# Editing a nanobody against the serine-protein kinase RsbW

The starting design is a 126-residue nanobody modelled against a helix and the neighbouring strand of the serine-protein kinase RsbW. All structures and binding effects here come from computation, not measurement.

Target sequence: MNDKIELKLPSKPEYISLIRLTASSIANNIDLNVDEIEDIKVCISEACINVLNFADTEEINVLFNLKEDGIYIEIKDVLEDIPEDVEHSKQGIMGLLIINSLMDSVEFKDSHIIMIKYI

Starting nanobody: EVQLQASGGGLVQAGGSLRLSCAASGRSLFGATVAWFRQAPGKEREFVTAIVILNGKASYTDSVKGRFTISRDNAKNTVYLEMNSLKPEDTAVYYCATFYGWIKDLSRLEALMDYWGQGTQVTVSS

This is the structural model for those sequences.
Amino acid sequence: MNDKIELKLPSKPEYISLIRLTASSIANNIDLNVDEIEDIKVCISEACINVLNFADTEEINVLFNLKEDGIYIEIKDVLEDIPEDVEHSKQGIMGLLIINSLMDSVEFKDSHIIMIKYI
Amino acid sequence: EVQLQASGGGLVQAGGSLRLSCAASGRSLFGATVAWFRQAPGKEREFVTAIVILNGKASYTDSVKGRFTISRDNAKNTVYLEMNSLKPEDTAVYYCATFYGWIKDLSRLEALMDYWGQGTQVTVSS
Repeated sequence: MNDKIELKLPSKPEYISLIRLTASSIANNIDLNVDEIEDIKVCISEACINVLNFADTEEINVLFNLKEDGIYIEIKDVLEDIPEDVEHSKQGIMGLLIINSLMDSVEFKDSHIIMIKYI
Repeated sequence: EVQLQASGGGLVQAGGSLRLSCAASGRSLFGATVAWFRQAPGKEREFVTAIVILNGKASYTDSVKGRFTISRDNAKNTVYLEMNSLKPEDTAVYYCATFYGWIKDLSRLEALMDYWGQGTQVTVSS
């Protein structure tokens, strides 16, 4: 299995809920429980808030990749090294801490976060 | 791109102590996991310890628990490995390595490492 679903949305807070609903719909089709799906939705929100607060972009770009070992969620323009002297800095660091606690694996590559929940 | 410089190795008698340093340049270690691996002559490279920079959470292989301590100094962009109660079995070339991210399953950790420092030799005499 290697199904890919890509969303390209305006960089606005009102579109985060669409990404969360899409994640819920996709994850219901694989062997994840309700708590794991909620973890994914929480982490999507935190990553998207990072983009809204710190990225100079007009778009939120999300790739869902359904693999045999889990769901891989890639979000473009997530900043891992958050400057301490900017607005929302503490909120941003807390967001990364939440993602750290809830996801099984995280990589930061090519200005993308790749969040993985294994099945 | 991050460059890692491992240092602090040397010759020490059994029961002694050493502190290794892994200094990073070119990029902040924020968002990274930094790990130490070691390779004794004729043996495969093995995991020793790792730290997630974001929250300071450390993990250790069983043979070093209680003797080794990994720590971070974010202001210096540096990770330290305090090695106490050293044994001849700890003799190896020690490598620091990093990738940007974290993973709960440590058995996958070595394969994720994108950046490797030069090794530093630790020799523990009996």

Numbering is sequential along each chain and follows no antibody scheme. The binder's CDR3 lies along the target strand, with Y100, W102 and K104 making backbone hydrogen bonds to target F108, V106 and D104. CDR2 meets the target helix at L96, L97 and N100, while CDR1 reaches the target's acidic loop at E80 and D81.

## Contacts across the three loops

The first mutant is V52S in CDR2, where valine only grazes target N100. Entry for V52S: a predicted regression from the starting design. Serine is just as marginal a contact, so the interface offers no clear explanation.

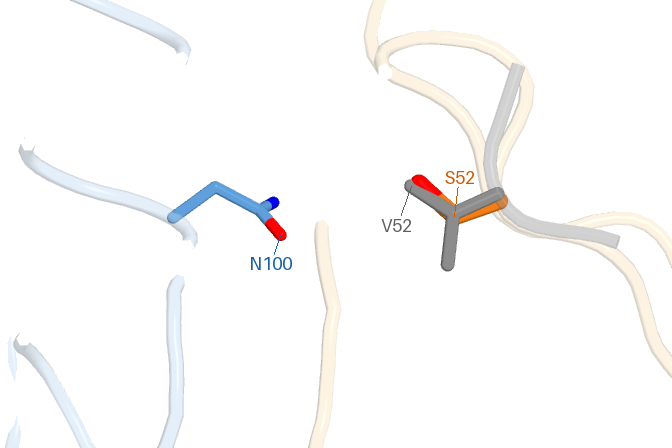
V52S beside target N100, with the old side chain gray, the new one orange and target residues blue. Dashes in these pictures mark polar contacts in a single prediction; the discussion ignores those that don't recur across predictions.

I103T changes a CDR3 isoleucine that rests against target S105. For this variant the predicted affinity improves, and it becomes the current lead. Threonine keeps the packing and adds a hydrogen bond to S105, which suggests that this serine suits a polar partner. Binder L112 also settles against target E107, while binder K104 loses its packing against target D104.

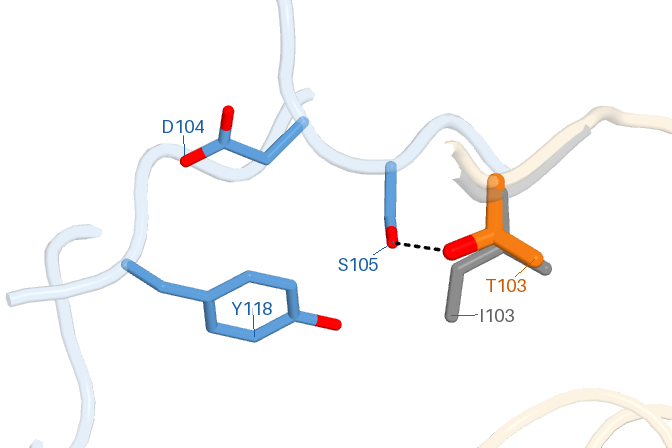
I103T with target D104, S105 and Y118.

S28P replaces a CDR1 serine that brushes target D81. After S28P, the binder is expected to bind about as before, and the edit is not kept. Proline sits more closely against D81, and binder W102 reaches target L96, but neither contact brings an evident gain.

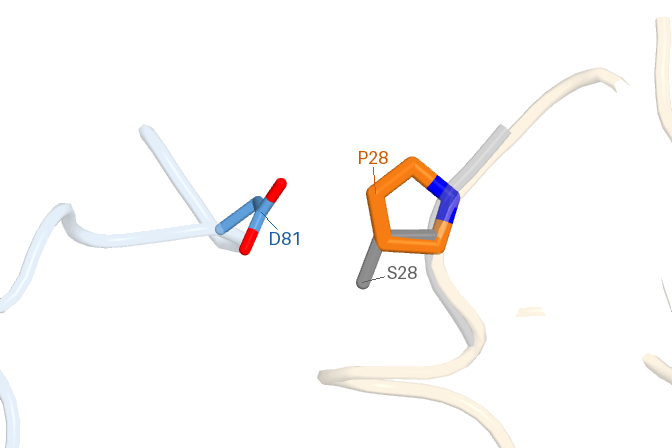
S28P beside target D81.

N55K replaces the CDR2 asparagine that hydrogen-bonds to target N100. If N55K is made, the binder is predicted to bind worse, so N55 stays. Lysine lies against target L97 and bonds to target S101, and binder K104 regains its packing. These contacts apparently do not make up for the lost bond to N100.

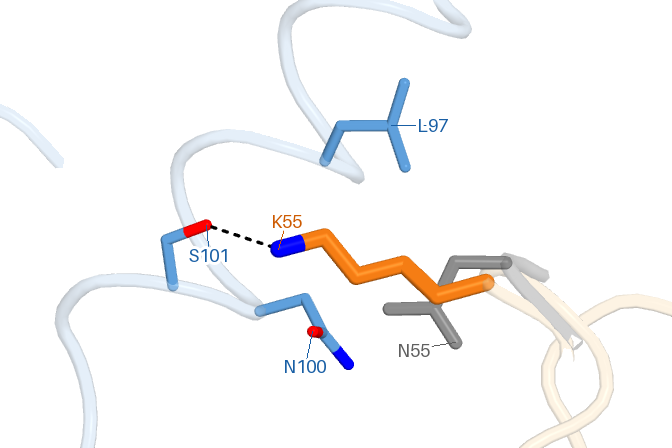
N55K with target L97, N100 and S101.

## CDR3 along the target strand

T103Q changes the threonine that both touches and hydrogen-bonds to target S105. Entry for T103Q: a predicted improvement on the current lead, so Q103 is carried forward. Glutamine keeps the bond but gives up the close packing. Binder W102 and K104 gain packing against target L96 and D104, respectively, while binder Y100 eases off target F108 and binder R108 loses a salt bridge to target D69. The longer side chain may reach S105 while leaving the loop room to settle.

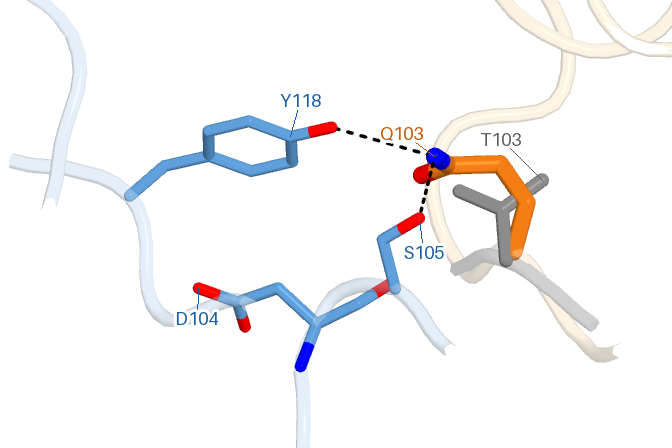
T103Q with target D104, S105 and Y118.

Q103N shortens the amide side chain bonded to target S105 by one carbon. For this variant the predicted affinity declines sharply, and Q103 stays. Asparagine bonds to both target S105 and Y118 and presses against S105, while binder W102 loses target L96. A shorter amide may have to pull the loop out of position to make its bonds.

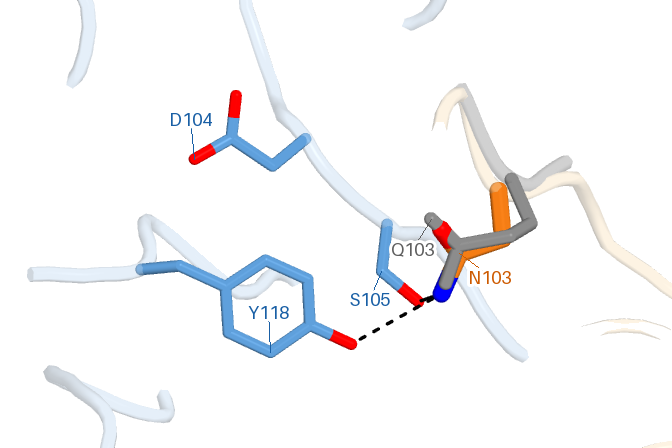
Q103N with target D104, S105 and Y118.

Y100L replaces the binder tyrosine whose backbone pairs with target F108. After Y100L, the binder is expected to bind more loosely than the current lead. Leucine preserves the backbone bond and adds packing against F108, though binder W102 slips off target L96. The aromatic ring may help shape CDR3 in a way the contacts do not reveal.

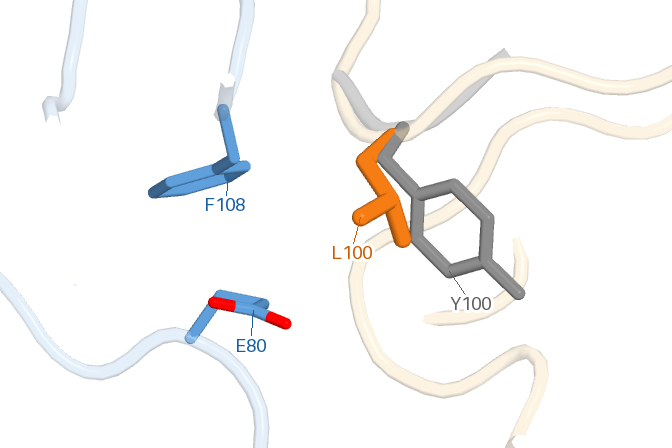
Y100L with target E80 and F108.

W102F alters the binder tryptophan that nestles among target L96, I99, N100, V106 and F108. With W102F, the binder is predicted to bind far worse. Phenylalanine retains the backbone bond to V106, but its packing shrinks to N100 alone. The hydrogen bonds from binder N55 to target N100 and from binder K104 to the target S101 backbone also go. The larger indole ring is probably needed to span helix and strand.

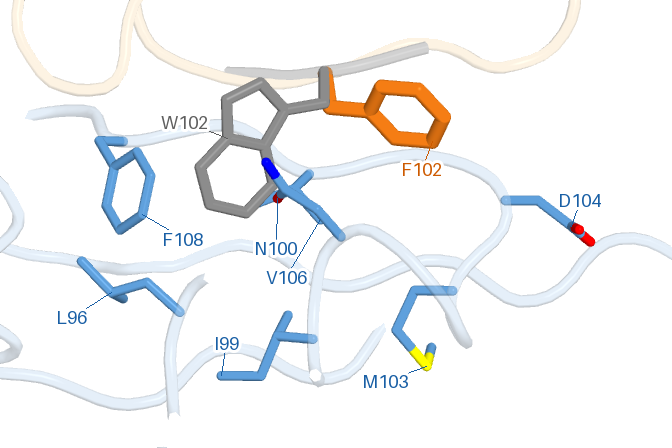
W102F among target L96, I99, N100, V106 and F108.

## CDR2 on the target helix

N55K is now made with Q103 in place, again replacing the binder's hydrogen-bond partner for target N100. Entry for N55K: a large predicted regression from the current lead. Lysine lies along target L97 and N100 and bonds to target S101. Binder Y100 gains packing against target F108, and binder W102 loses target L96. In both backgrounds, a bond to S101 seems a poor substitute for asparagine's bond to N100.

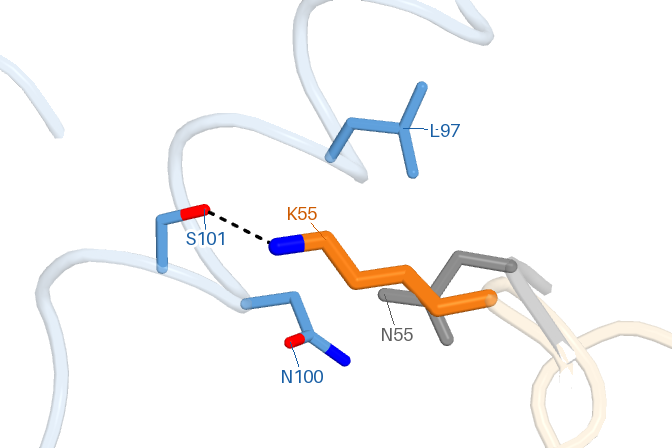
N55K with target L97, N100 and S101.

L54Y enlarges the binder leucine that rests on target L96 and L97. For this variant the computed affinity falls steeply. Tyrosine touches both leucines and bonds to the L97 backbone, and binder R108 regains its salt bridge to target D69, yet binder W102 loses L96. The bulky ring may disturb how CDR2 and W102 share the helix.

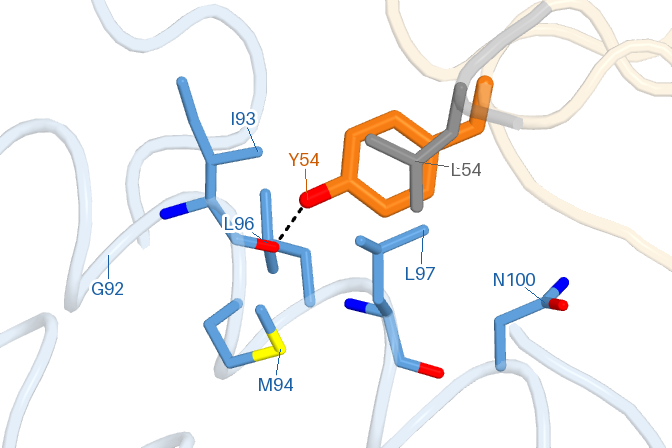
L54Y with target I93, L96, L97, N100 and their neighbours.

L54S puts a small polar residue in place of the same leucine on target L96 and L97. After L54S, the binder is expected to bind much more loosely. Serine only skims target L97 and N100, binder N55 loses its hydrogen bond, and binder W102 loses target L96 and F108. Salt bridges form from binder K104 and R108 to target D104 and D69, but apparently cannot replace the hydrophobic contact.

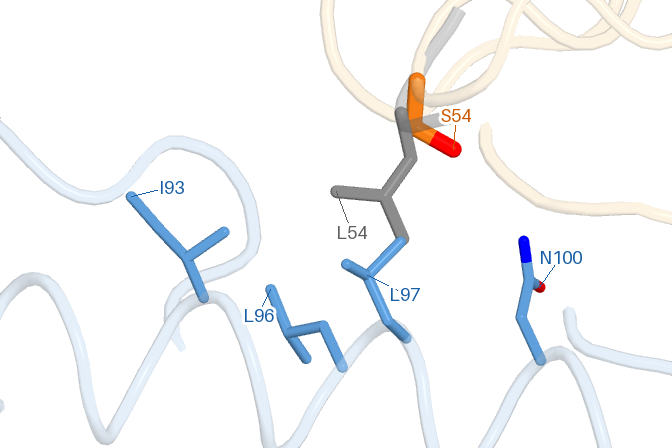
L54S with target I93, L96, L97 and N100.

N55D turns the binder amide bonded to target N100 into a carboxylate of similar size. If N55D is made, the binder is predicted to bind far worse. Aspartate still bonds to N100, and binder W102 gains a bond there too while losing target L96. One plausible cost is removing water from a charged group with no positive partner.

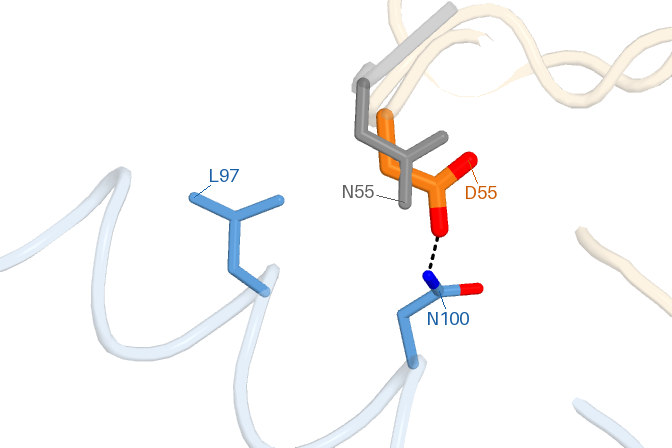
N55D with target L97 and N100.

## CDR3 beside target Y118

R108Y replaces the binder arginine that leans on target Y118. Entry for R108Y: a large predicted regression from the current lead. Tyrosine also rests on Y118, so the cost may lie elsewhere. Binder D114 now sits near the like-charged target E107, and binder W102 loses target L96, although binder Y100 gains packing against target F108. The rigid ring may shift the loop.

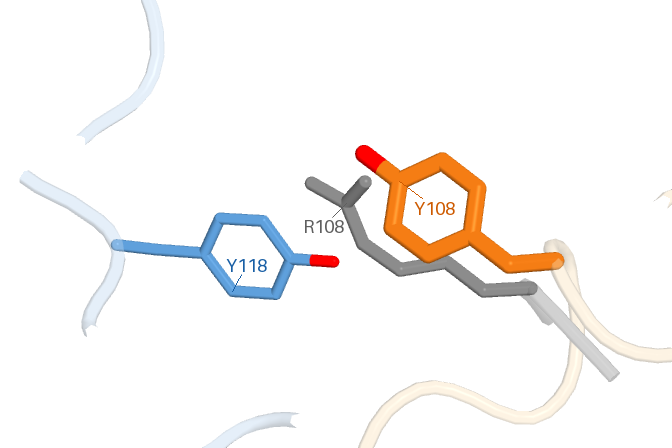
R108Y beside target Y118.

R108K swaps the same arginine on target Y118 for another positive residue. For this variant the predicted affinity holds about steady, and the current lead keeps R108. Lysine hardly reaches Y118, and the other contacts are unchanged. A flexible, positive side chain seems to matter more here than close packing.

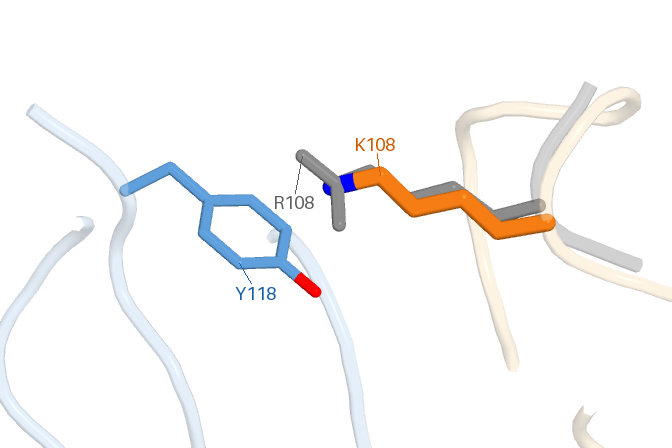
R108K beside target Y118.

## The flanks of binder W102

F99N replaces the CDR3 phenylalanine that lies against target E107. After F99N, the binder is expected to bind far more loosely. Asparagine finds no lasting contact with the target, and binder W102 loses target L96. The ring probably provides a broad surface for E107 and may also brace CDR3.

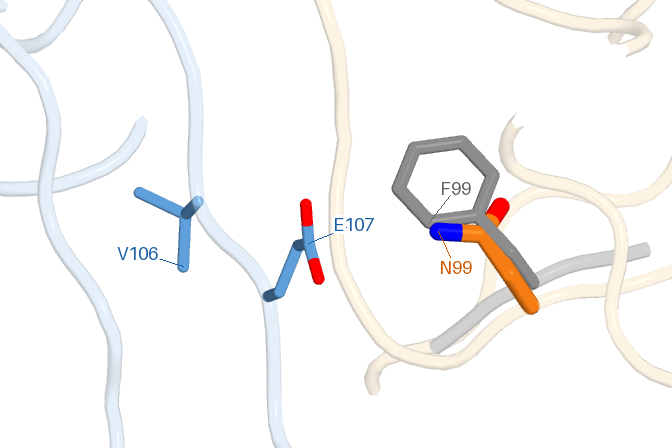
F99N with target V106 and E107.

L54G removes the CDR2 side chain that covers target L96 and L97. With L54G, the binder is predicted to bind far worse. Glycine scarcely meets L97, binder N55 loses its bond to target N100, and binder F30 lifts off target E80 and D81. The salt bridges seen with L54S appear again, while binder D114 approaches the like-charged target E107. Such widespread changes suggest that leucine helps seat the whole nanobody.

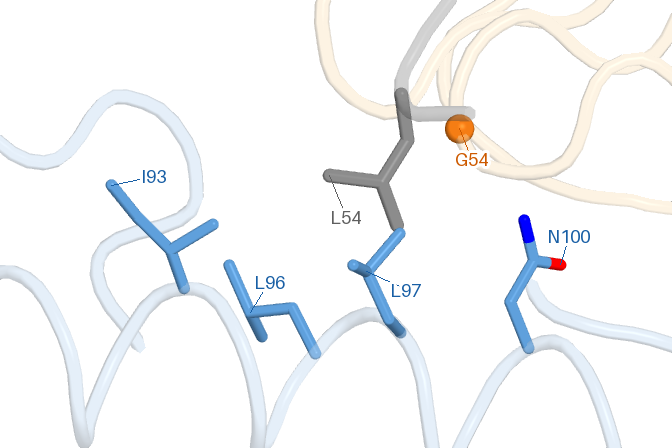
L54G with target I93, L96, L97 and N100.

Y100D places an acid at the binder position whose backbone pairs with target F108. Entry for Y100D: a large predicted regression from the current lead. Aspartate keeps the backbone bond and touches target F108 and E80, bringing two negative charges together. Binder K104 gains a bond to the target M103 backbone, and binder W102 loses target L96. Repulsion from E80 likely adds to the cost of removing the ring, already suggested by Y100L.

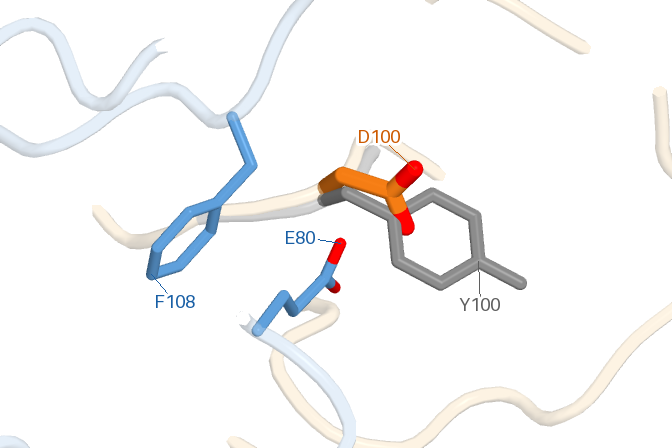
Y100D with target E80 and F108.

## The whole interface

The best design differs from the start only by I103Q, reached by way of threonine. It is predicted to bind far better than the starting design, and its interface is modelled with confidence.

Final nanobody: EVQLQASGGGLVQAGGSLRLSCAASGRSLFGATVAWFRQAPGKEREFVTAIVILNGKASYTDSVKGRFTISRDNAKNTVYLEMNSLKPEDTAVYYCATFYGWQKDLSRLEALMDYWGQGTQVTVSS

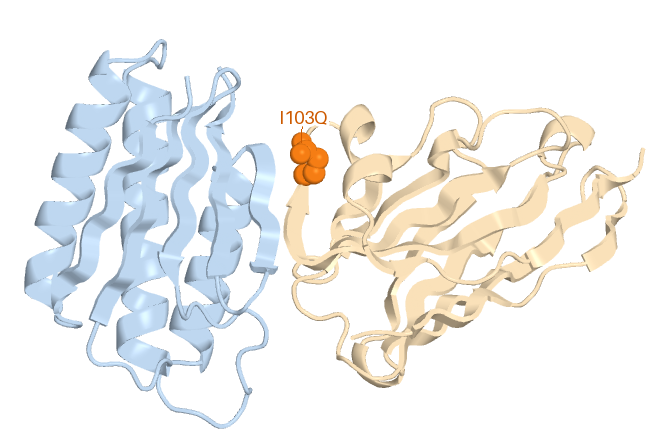
The final complex, with the target pale blue, the binder pale orange and the changed side chain, Q103, as orange spheres.

The predictions favor a binder that pairs its CDR3 backbone with the target strand at D104, V106 and F108 and covers the adjacent helix with well-fitted hydrophobic side chains. On the binder, that means tryptophan at 102 to bridge helix and strand, leucine at 54 against target L96 and L97, and aromatic rings at 99 and 100. Neutral amides suit the polar contacts, with asparagine at 55 facing target N100 and glutamine at 103 facing target S105. Binder position 108 accepts arginine or lysine, 28 tolerates proline, and 52 prefers valine to serine.

The predictions disfavor a smaller ring at binder position 102, a tiny or bulky residue at 54, either charge at 55, a shorter amide at 103, tyrosine at 108 and an acid near target E80. Extra hydrogen bonds and salt bridges appear in several mutants with weaker predicted binding, so they are a poor guide unless the side chain also fits its site.